Researcher: The binder covers a patch of beta strands and an adjoining loop on a Verrucomicrobiota protein annotated as a magnesium transporter, possibly one domain of it.

The target sequence is: MPSLDHPEDRPHPFVYFIKIRNHSNERVCIQGRKWLVHEDATDDVIVVEGDGVVGQTPNLGPGEEFSYNSYHVTRGSGHAEGAFFGLTENGRRIVVRIPRFIMKLPEWA

The starting nanobody is: QVQLQESGGGLVQAGGSLRLSCAASGSSVSSYDMGWYRQAPGKEREFVAGITIVGLTNYADSVKGRFTISRDNDTVYLQMNSLKPEDTAVYYCAAARPRGYGGFSDMDYWGQGTQVTVSS

Predicted structure:
């Protein structure tokens, strides 16, 4: 029986596009982000967090938006969920959740 | 360890163009998420443009449509067109180990900076 009958996994960047829109009546400043990444092949959760969004702290008045693209490199399918953290002009903390999304790699036969 | 050296700064009239270069040594620029930042006197350093290991670019709103980041094997470039006096600053090249997920805030390596002055 062959023991080496699979091609090696090839990492693929999952490119994603995010739009953050302020639907409130307050000016808010987005100051940081947190992502939880679940790969189907493991029980581990990869936590990614940091200050800013693509090197910026967008300051959004009512109805304003900020858009960016970025990537995640993975060897397998999974899902991600995230949140942005910020402050209103009064200093009140806010959380803007990103709905979870599926990352599915093509399979080869 | 990577070392970064900027060049191409100078004095230019408003409406003019400059091309900044950032030479990397010790490692290839394609192994890092690369960025350009700037700092005007009395202001905090701010993000200008970034290019990821997979070629995705992001720009600060103040420079979109006027500035273009690019790279080759050993050099990252910032083409700056339609320059305004507000673009006057020290421009820094920076590199980060690839983290993804919107990261450019925690750059690991920084250049020394190059002065860009835009006169009216």

How do they meet?

Modeller: With each chain numbered sequentially, without an antibody scheme, CDR2 lies along the target strand from Asn69 to Tyr71, while CDR3 reaches target Arg33, Trp35 and Val54. The structures and all effects on binding are computed from a model's assessment of the interface, not measured. Each round builds on the best design so far, the template.

Researcher: The first round puts valine in place of Asp33, leucine in place of Thr52 and tryptophan in place of Gly103. What happens?

Modeller: Asp33 hydrogen-bonds to target Tyr71, Thr52 rests against that ring, and Gly103 grazes target Arg33. The variant scores far below the template and has no reliable pose. A lost hydrogen bond or crowding could be responsible.

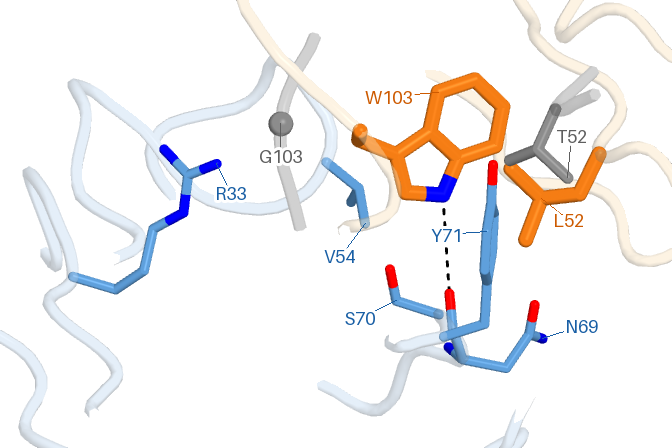
Tryptophan in place of Gly103 and leucine in place of Thr52, with old side chains gray, new ones orange, and target residues, including Arg33 and Tyr71, blue. The close-ups each come from a single predicted structure, whose polar contacts are dashed; the text goes by what most predictions agree on, which may be fewer bonds.

Researcher: What about tyrosine in place of Asp33, serine in place of Leu56 and leucine in place of Asn58?

Modeller: Asp33 bonds to target Tyr71, Leu56 covers target Val15, Asn69 and Ser70, and Asn58 bonds to the backbone of target Asn69. The combination is expected to hurt. Its placement is uncertain, but serine offers less nonpolar surface, and leucine's side chain cannot hydrogen-bond.

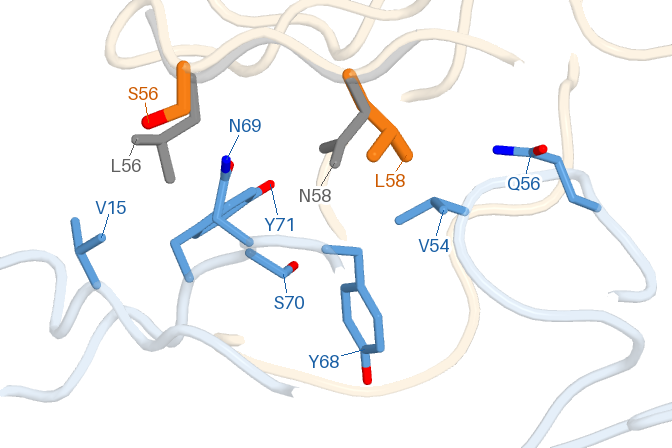
Leucine in place of Asn58 and serine in place of Leu56, laid onto the earlier pose near target Val15 and Asn69.

Researcher: And valine in place of Asp33, glutamine in place of Arg99 and histidine in place of Tyr101?

Modeller: Asp33 holds target Tyr71, which Arg99 only brushes, and Tyr101 lies against target Trp35, Val37, Val48 and His72. The calculation strongly disfavors this set. Without a dependable pose, contacts cannot explain why.

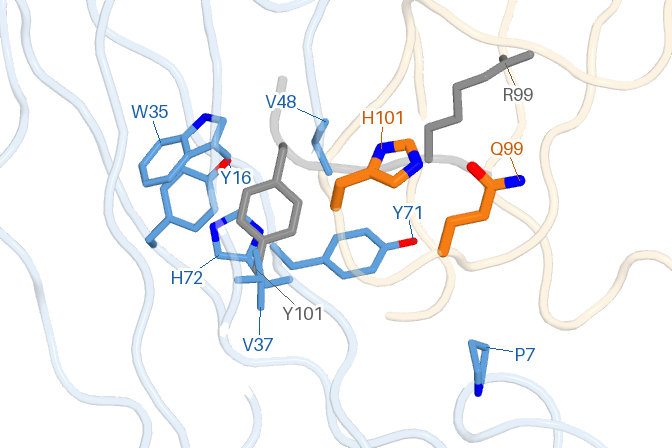
Histidine in place of Tyr101 and glutamine in place of Arg99, with target Trp35, Val48 and Tyr71.

Researcher: Next come glutamate in place of Asp33, leucine in place of binder Val54 and phenylalanine in place of Tyr59.

Modeller: Asp33 and binder Val54 both meet target Tyr71, the valine also touches target Pro13, and Tyr59 skims target Gln56. This design scores above the template and replaces it. Glu33 and Leu54 keep the old contacts, and Phe59's backbone bonds to target Gln56, though Ile53 loosens from target Tyr71. Longer side chains may fit better here, but no replacement is isolated.

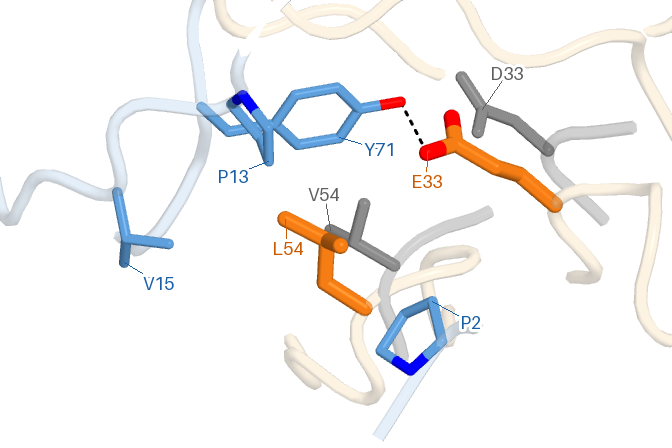
Leucine in place of binder Val54 and glutamate in place of Asp33, with target Pro13 and Tyr71.

Researcher: What does tryptophan in place of Ile53 do?

Modeller: Ile53 now has only a glancing contact with target Tyr71. With tryptophan, the nanobody is predicted to bind more tightly, and it becomes the template. Trp53 lies against target Pro13 and Tyr71 and hydrogen-bonds to the latter. Indole probably suits this spot by offering both a broad face for the rings and a hydrogen-bond donor.

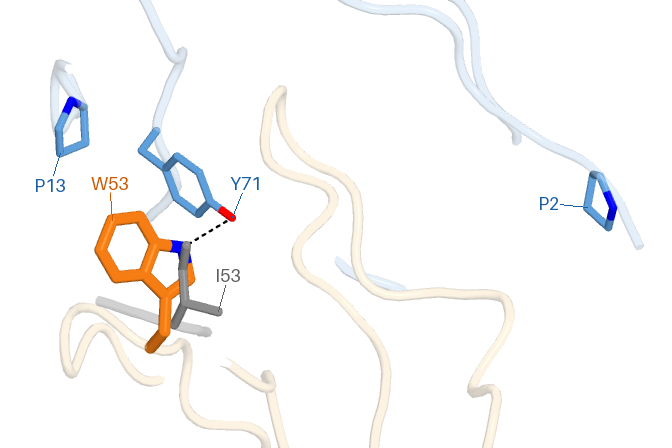
Tryptophan in place of Ile53, beside target Pro13 and Tyr71.

Researcher: How about glutamine in place of Tyr101, arginine in place of Gly102 and leucine in place of Gly103?

Modeller: Tyr101 spreads over a patch including target Val37, Ile46 and Val48. Its backbone pairs with target Tyr71 and Gly102's with target Val54, while Gly103 makes only light contact. The variant scores below the template. Leu103 gains packing against target Val54 and Ser70, but Gln101 loses much of the ring's coverage and both backbone pairings disappear. Bulk at the glycines may hold the loop away.

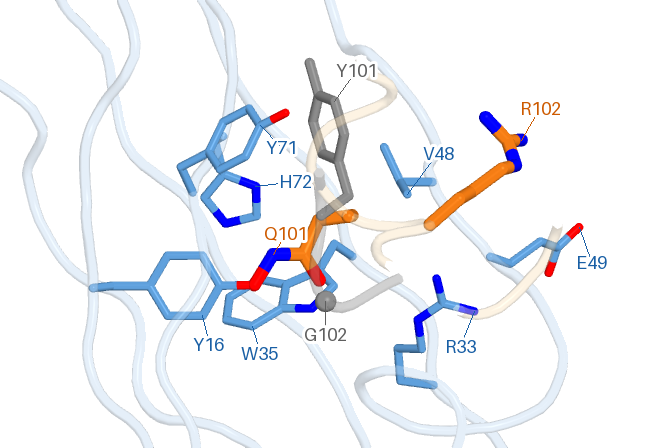
Glutamine in place of Tyr101 and arginine in place of Gly102, with target Arg33, Val48 and Glu49.

Researcher: And tryptophan in place of Ser105?

Modeller: Ser105 has no consistent target partner in this template. The replacement is disfavored. Trp105 settles against target Arg33, the pose shifts, and Tyr101's backbone loses its bond to that arginine. Other backbone bonds form, but apparently do not repay the rearrangement.

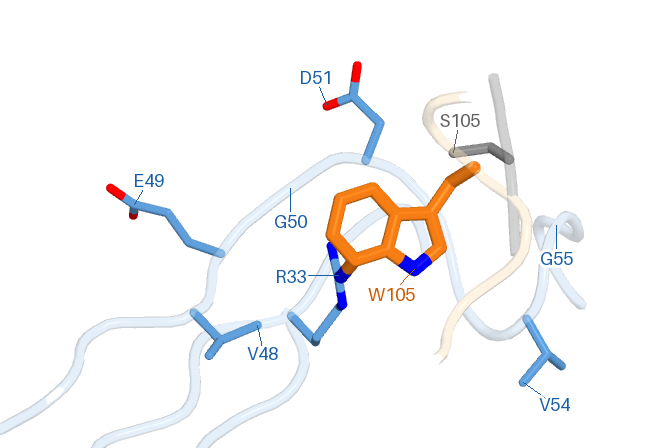
Tryptophan in place of Ser105, with target Arg33, Asp51 and Val54.

Researcher: What about glutamate in place of Ala96, serine in place of Pro98 and tryptophan in place of Ser105?

Modeller: Neither Ala96 nor Ser105 has a lasting contact, and Pro98 just reaches target Tyr71. Together the replacements are expected to help, and all enter the template. Ser98 hydrogen-bonds to target Tyr71, Glu96 has no steady partner, and Trp105 now covers target Asp51, Gly52, Gly55, Gln56 and Thr57. Since tryptophan alone is disfavored, one or both companions probably let CDR3 present its flat ring to this glycine-rich loop.

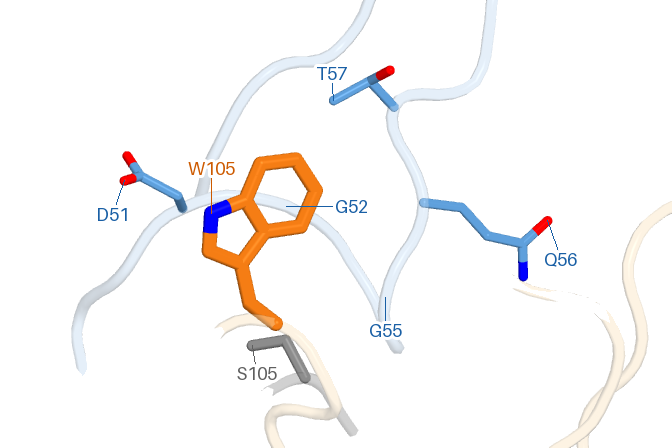
Tryptophan in place of Ser105, with target Asp51, Gly52, Gly55, Gln56 and Thr57.

Researcher: Now take tryptophan in place of Ser30, serine in place of Thr52 and phenylalanine in place of Tyr101.

Modeller: Ser30 has no regular contact, Thr52 touches target Tyr71, and Tyr101 meets target Val48 and Tyr71. Predicted binding is much weaker, with no trustworthy placement. Losing threonine's methyl group might cost packing, but the cause is unresolved.

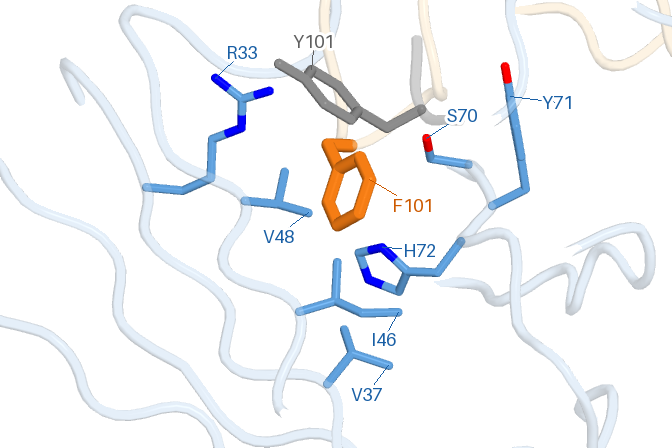
Phenylalanine in place of Tyr101, laid onto the earlier pose near target Val48 and Tyr71.

Researcher: How does arginine in place of Ser98 fare?

Modeller: Ser98 hydrogen-bonds to target Tyr71. Arginine scores far below it. The bond disappears, Glu33 stops packing against that tyrosine, and Trp105 loses target Gly55 and Gln56 while gaining target Arg33. The long, charged side chain probably disturbs the arrangement of CDR3.

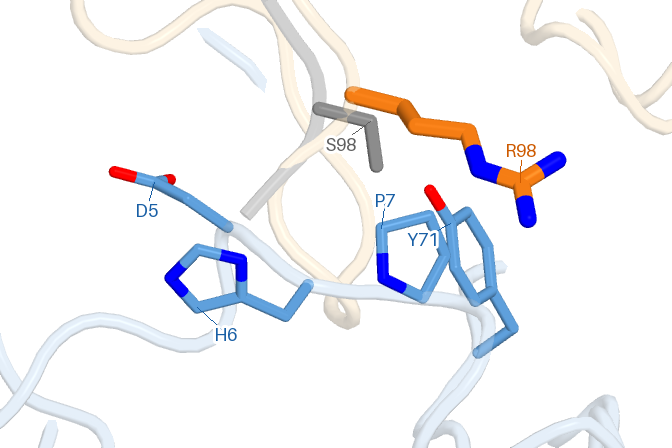
Arginine in place of Ser98, with target Asp5, His6, Pro7 and Tyr71.

Researcher: What of tyrosine in place of Leu56, tyrosine in place of Arg99 and alanine in place of Tyr101?

Modeller: Leu56 covers target Val15 and Asn69 through Tyr71, Arg99 brushes target Asp5, and Tyr101 contacts target Val48 and Tyr71. This round is expected to hurt greatly. Ala101 and Gly102 gain backbone bonds and Tyr99 reaches target Met1 and Leu4, but Tyr56 retains only target Val15. The lost strand packing may outweigh those gains.

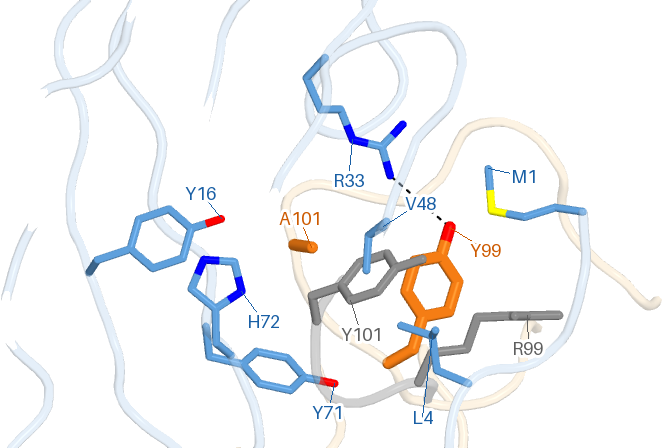
Alanine in place of Tyr101 and tyrosine in place of Arg99 near target Met1, Leu4 and Val48, with the old binder laid onto the new pose.

Researcher: And tyrosine in place of Phe104?

Modeller: Phe104 sits against target Val54. The tyrosine variant is predicted to bind more weakly. Its ring moves to target Val48, and Gly103 loses a backbone bond with target Gly55. The added hydroxyl may be poorly accommodated at the original nonpolar contact.

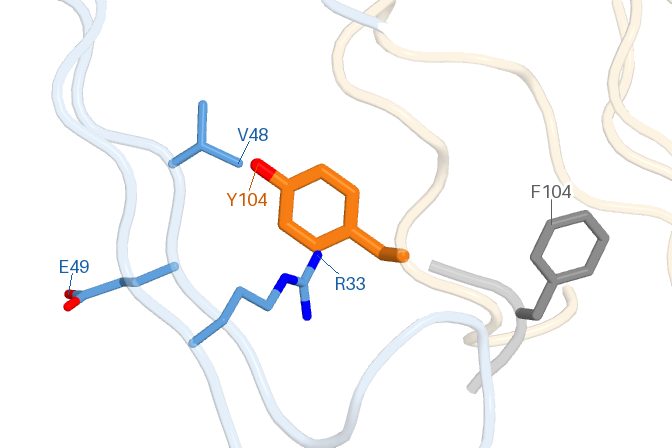
Tyrosine in place of Phe104 near target Arg33, Val48 and Glu49, with the old binder laid onto the new pose.

Researcher: What about alanine in place of Tyr101 by itself?

Modeller: Tyr101 touches target Val48, and its backbone bonds to target Tyr71. The calculation favors alanine, which joins the template. Ala101 nestles against target Trp35 and Val48, with backbone bonds to target Arg33, Ser70 and Tyr71. Gly102 regains bonds to target Arg33 and Val54, though Ser98 loses its bond. In this template, a small side chain probably lets the loop sit closer. That also implicates Tyr56, Tyr99 or both in the earlier combination.

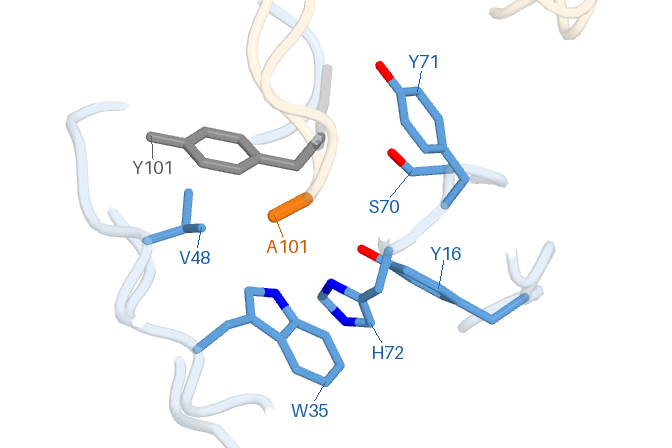
Alanine in place of Tyr101 near target Trp35, Val48 and Tyr71, with the old binder laid onto the new pose.

Researcher: Next are proline in place of Leu54, serine in place of Gly100 and leucine in place of Phe104.

Modeller: Leu54 contacts target Pro13 and Tyr71, Gly100's backbone bonds to that tyrosine, and Phe104 covers target Val54. The result scores far below the template. Pro54 keeps its partners, but the pose shifts, Ser100 lacks the bond and Leu104 leaves target Val54. Ala101 also loses contacts, suggesting that the trouble lies in CDR3.

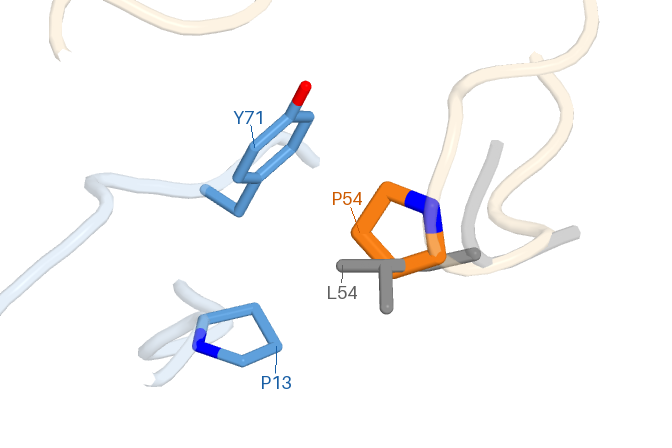
Proline in place of Leu54, with target Pro13 and Tyr71.

Researcher: What happens with proline in place of Gly103?

Modeller: Gly103 pairs with the backbone of target Val54 and Gly55. Proline is strongly disfavored. It ends up against target Tyr71 in a shifted pose, and binder Thr57 loses its bond to target Asn69. Proline has no backbone NH and restricts the loop's shape, either of which could break the pairing.

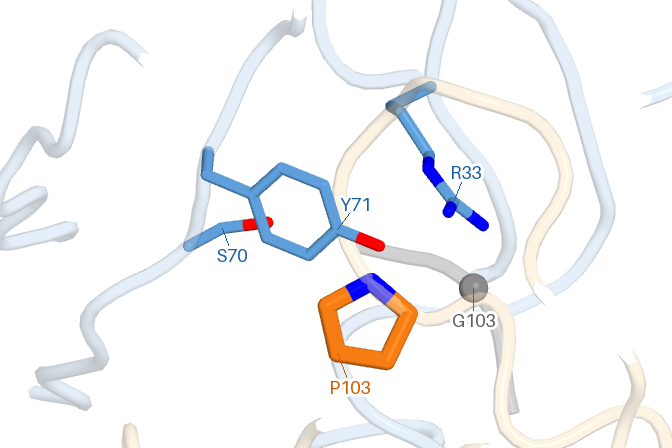
Proline in place of Gly103, with target Arg33, Ser70 and Tyr71.

Researcher: And serine in place of binder Thr57, proline in place of Gly103 and threonine in place of Phe104?

Modeller: Binder Thr57 bonds through its backbone to target Asn69, while Gly103 and Phe104 engage target Val54. Binding is predicted to be far weaker. The nanobody shifts, Ser57 scarcely reaches its partner, Pro103 meets target Tyr71, and Thr104's backbone bonds to target Arg33. Given its effect alone, proline could be enough to explain this.

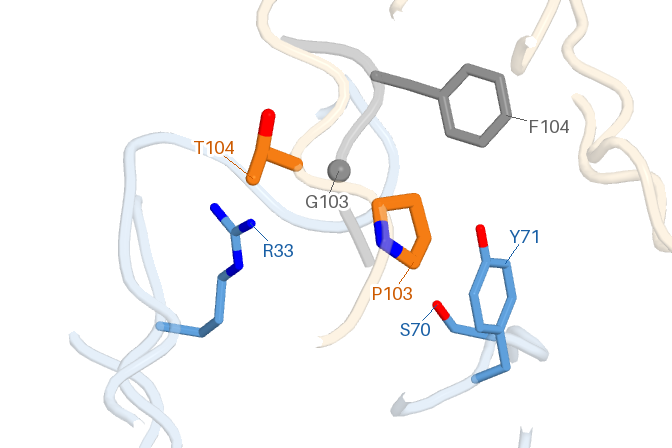
Proline in place of Gly103 and threonine in place of Phe104 near target Arg33 and Tyr71, with the old binder laid onto the new pose.

Researcher: How about phenylalanine in place of Leu56?

Modeller: Leu56 rests on target Val15, Ser70 and Tyr71. Phenylalanine scores below it. The ring keeps those partners and adds target Asn69, so the contacts do not explain the drop. Leucine's shape may simply fit better.

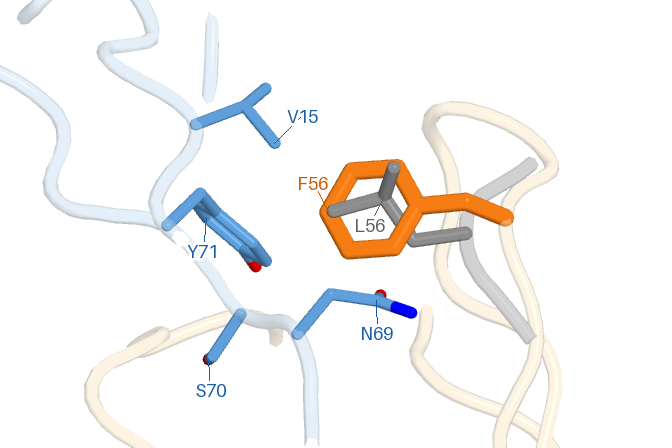
Phenylalanine in place of Leu56, with target Val15, Asn69, Ser70 and Tyr71.

Researcher: What about isoleucine in place of Leu56, glycine in place of Ala101 and proline in place of Gly102?

Modeller: Leu56 has those same partners, Ala101 touches target Trp35 and Val48, and Gly102 bonds to target Arg33, Val54 and Ser70. The set is expected to hurt badly. In an altered pose, Ile56 trades target Ser70 for Asn69, Gly101 loses alanine's packing, and Pro102 lies against target Tyr71 and His72 without glycine's bonds. Disrupted backbone pairing is a plausible cause, though the replacements cannot be separated.

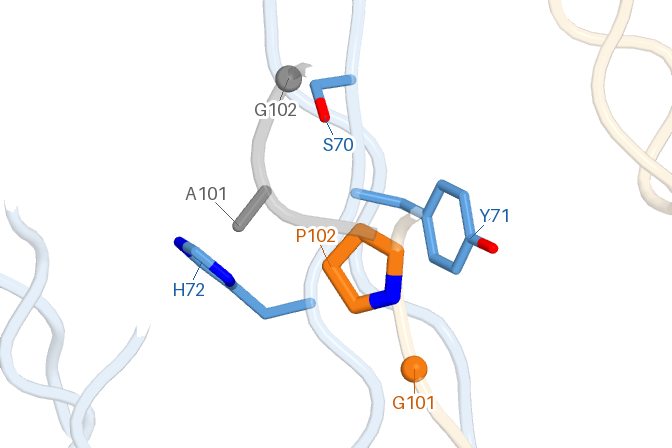
Proline in place of Gly102 and glycine in place of Ala101 near target Ser70, Tyr71 and His72, with the old binder laid onto the new pose.

Researcher: Which design comes out best overall?

Modeller: The template carrying Glu33, Trp53, Leu54, Phe59, Glu96, Ser98, Ala101 and Trp105. It scores far above the start, with a confidently predicted interface.

Its sequence is: QVQLQESGGGLVQAGGSLRLSCAASGSSVSSYEMGWYRQAPGKEREFVAGITWLGLTNFADSVKGRFTISRDNDTVYLQMNSLKPEDTAVYYCAAERSRGAGGFWDMDYWGQGTQVTVSS

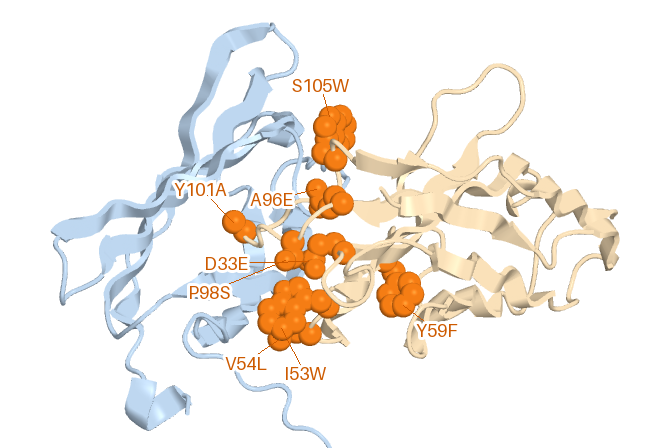
The whole final complex, with the target pale blue, the binder pale orange and side chains that differ from the start as orange spheres.

Researcher: So what does this target want from a binder?

Modeller: The predictions favor surrounding target Tyr71 with packing and hydrogen bonds. Glu33 and Trp53 provide both, with further packing from Thr52, Leu54 and Leu56. Leucine is preferred to phenylalanine at binder position 56, and binder Thr57 and Asn58 secure target Asn69.

In CDR3, they favor small residues from Gly100 through Gly103, with alanine at 101, whose backbone bonds to target Arg33, Val54, Gly55, Ser70 and Tyr71. Aromatic side chains then cover the target loop: nonpolar Phe104 on target Val54, and Trp105 around target Gly52 and Gly55, although that tryptophan is favored only when introduced with Glu96 and Ser98.

They disfavor arginine at binder position 98, proline at 103 and tyrosine at 104. Combinations putting bulk or proline at 102 or 103 are also expected to hurt, probably because this surface needs the binder's backbone to come close.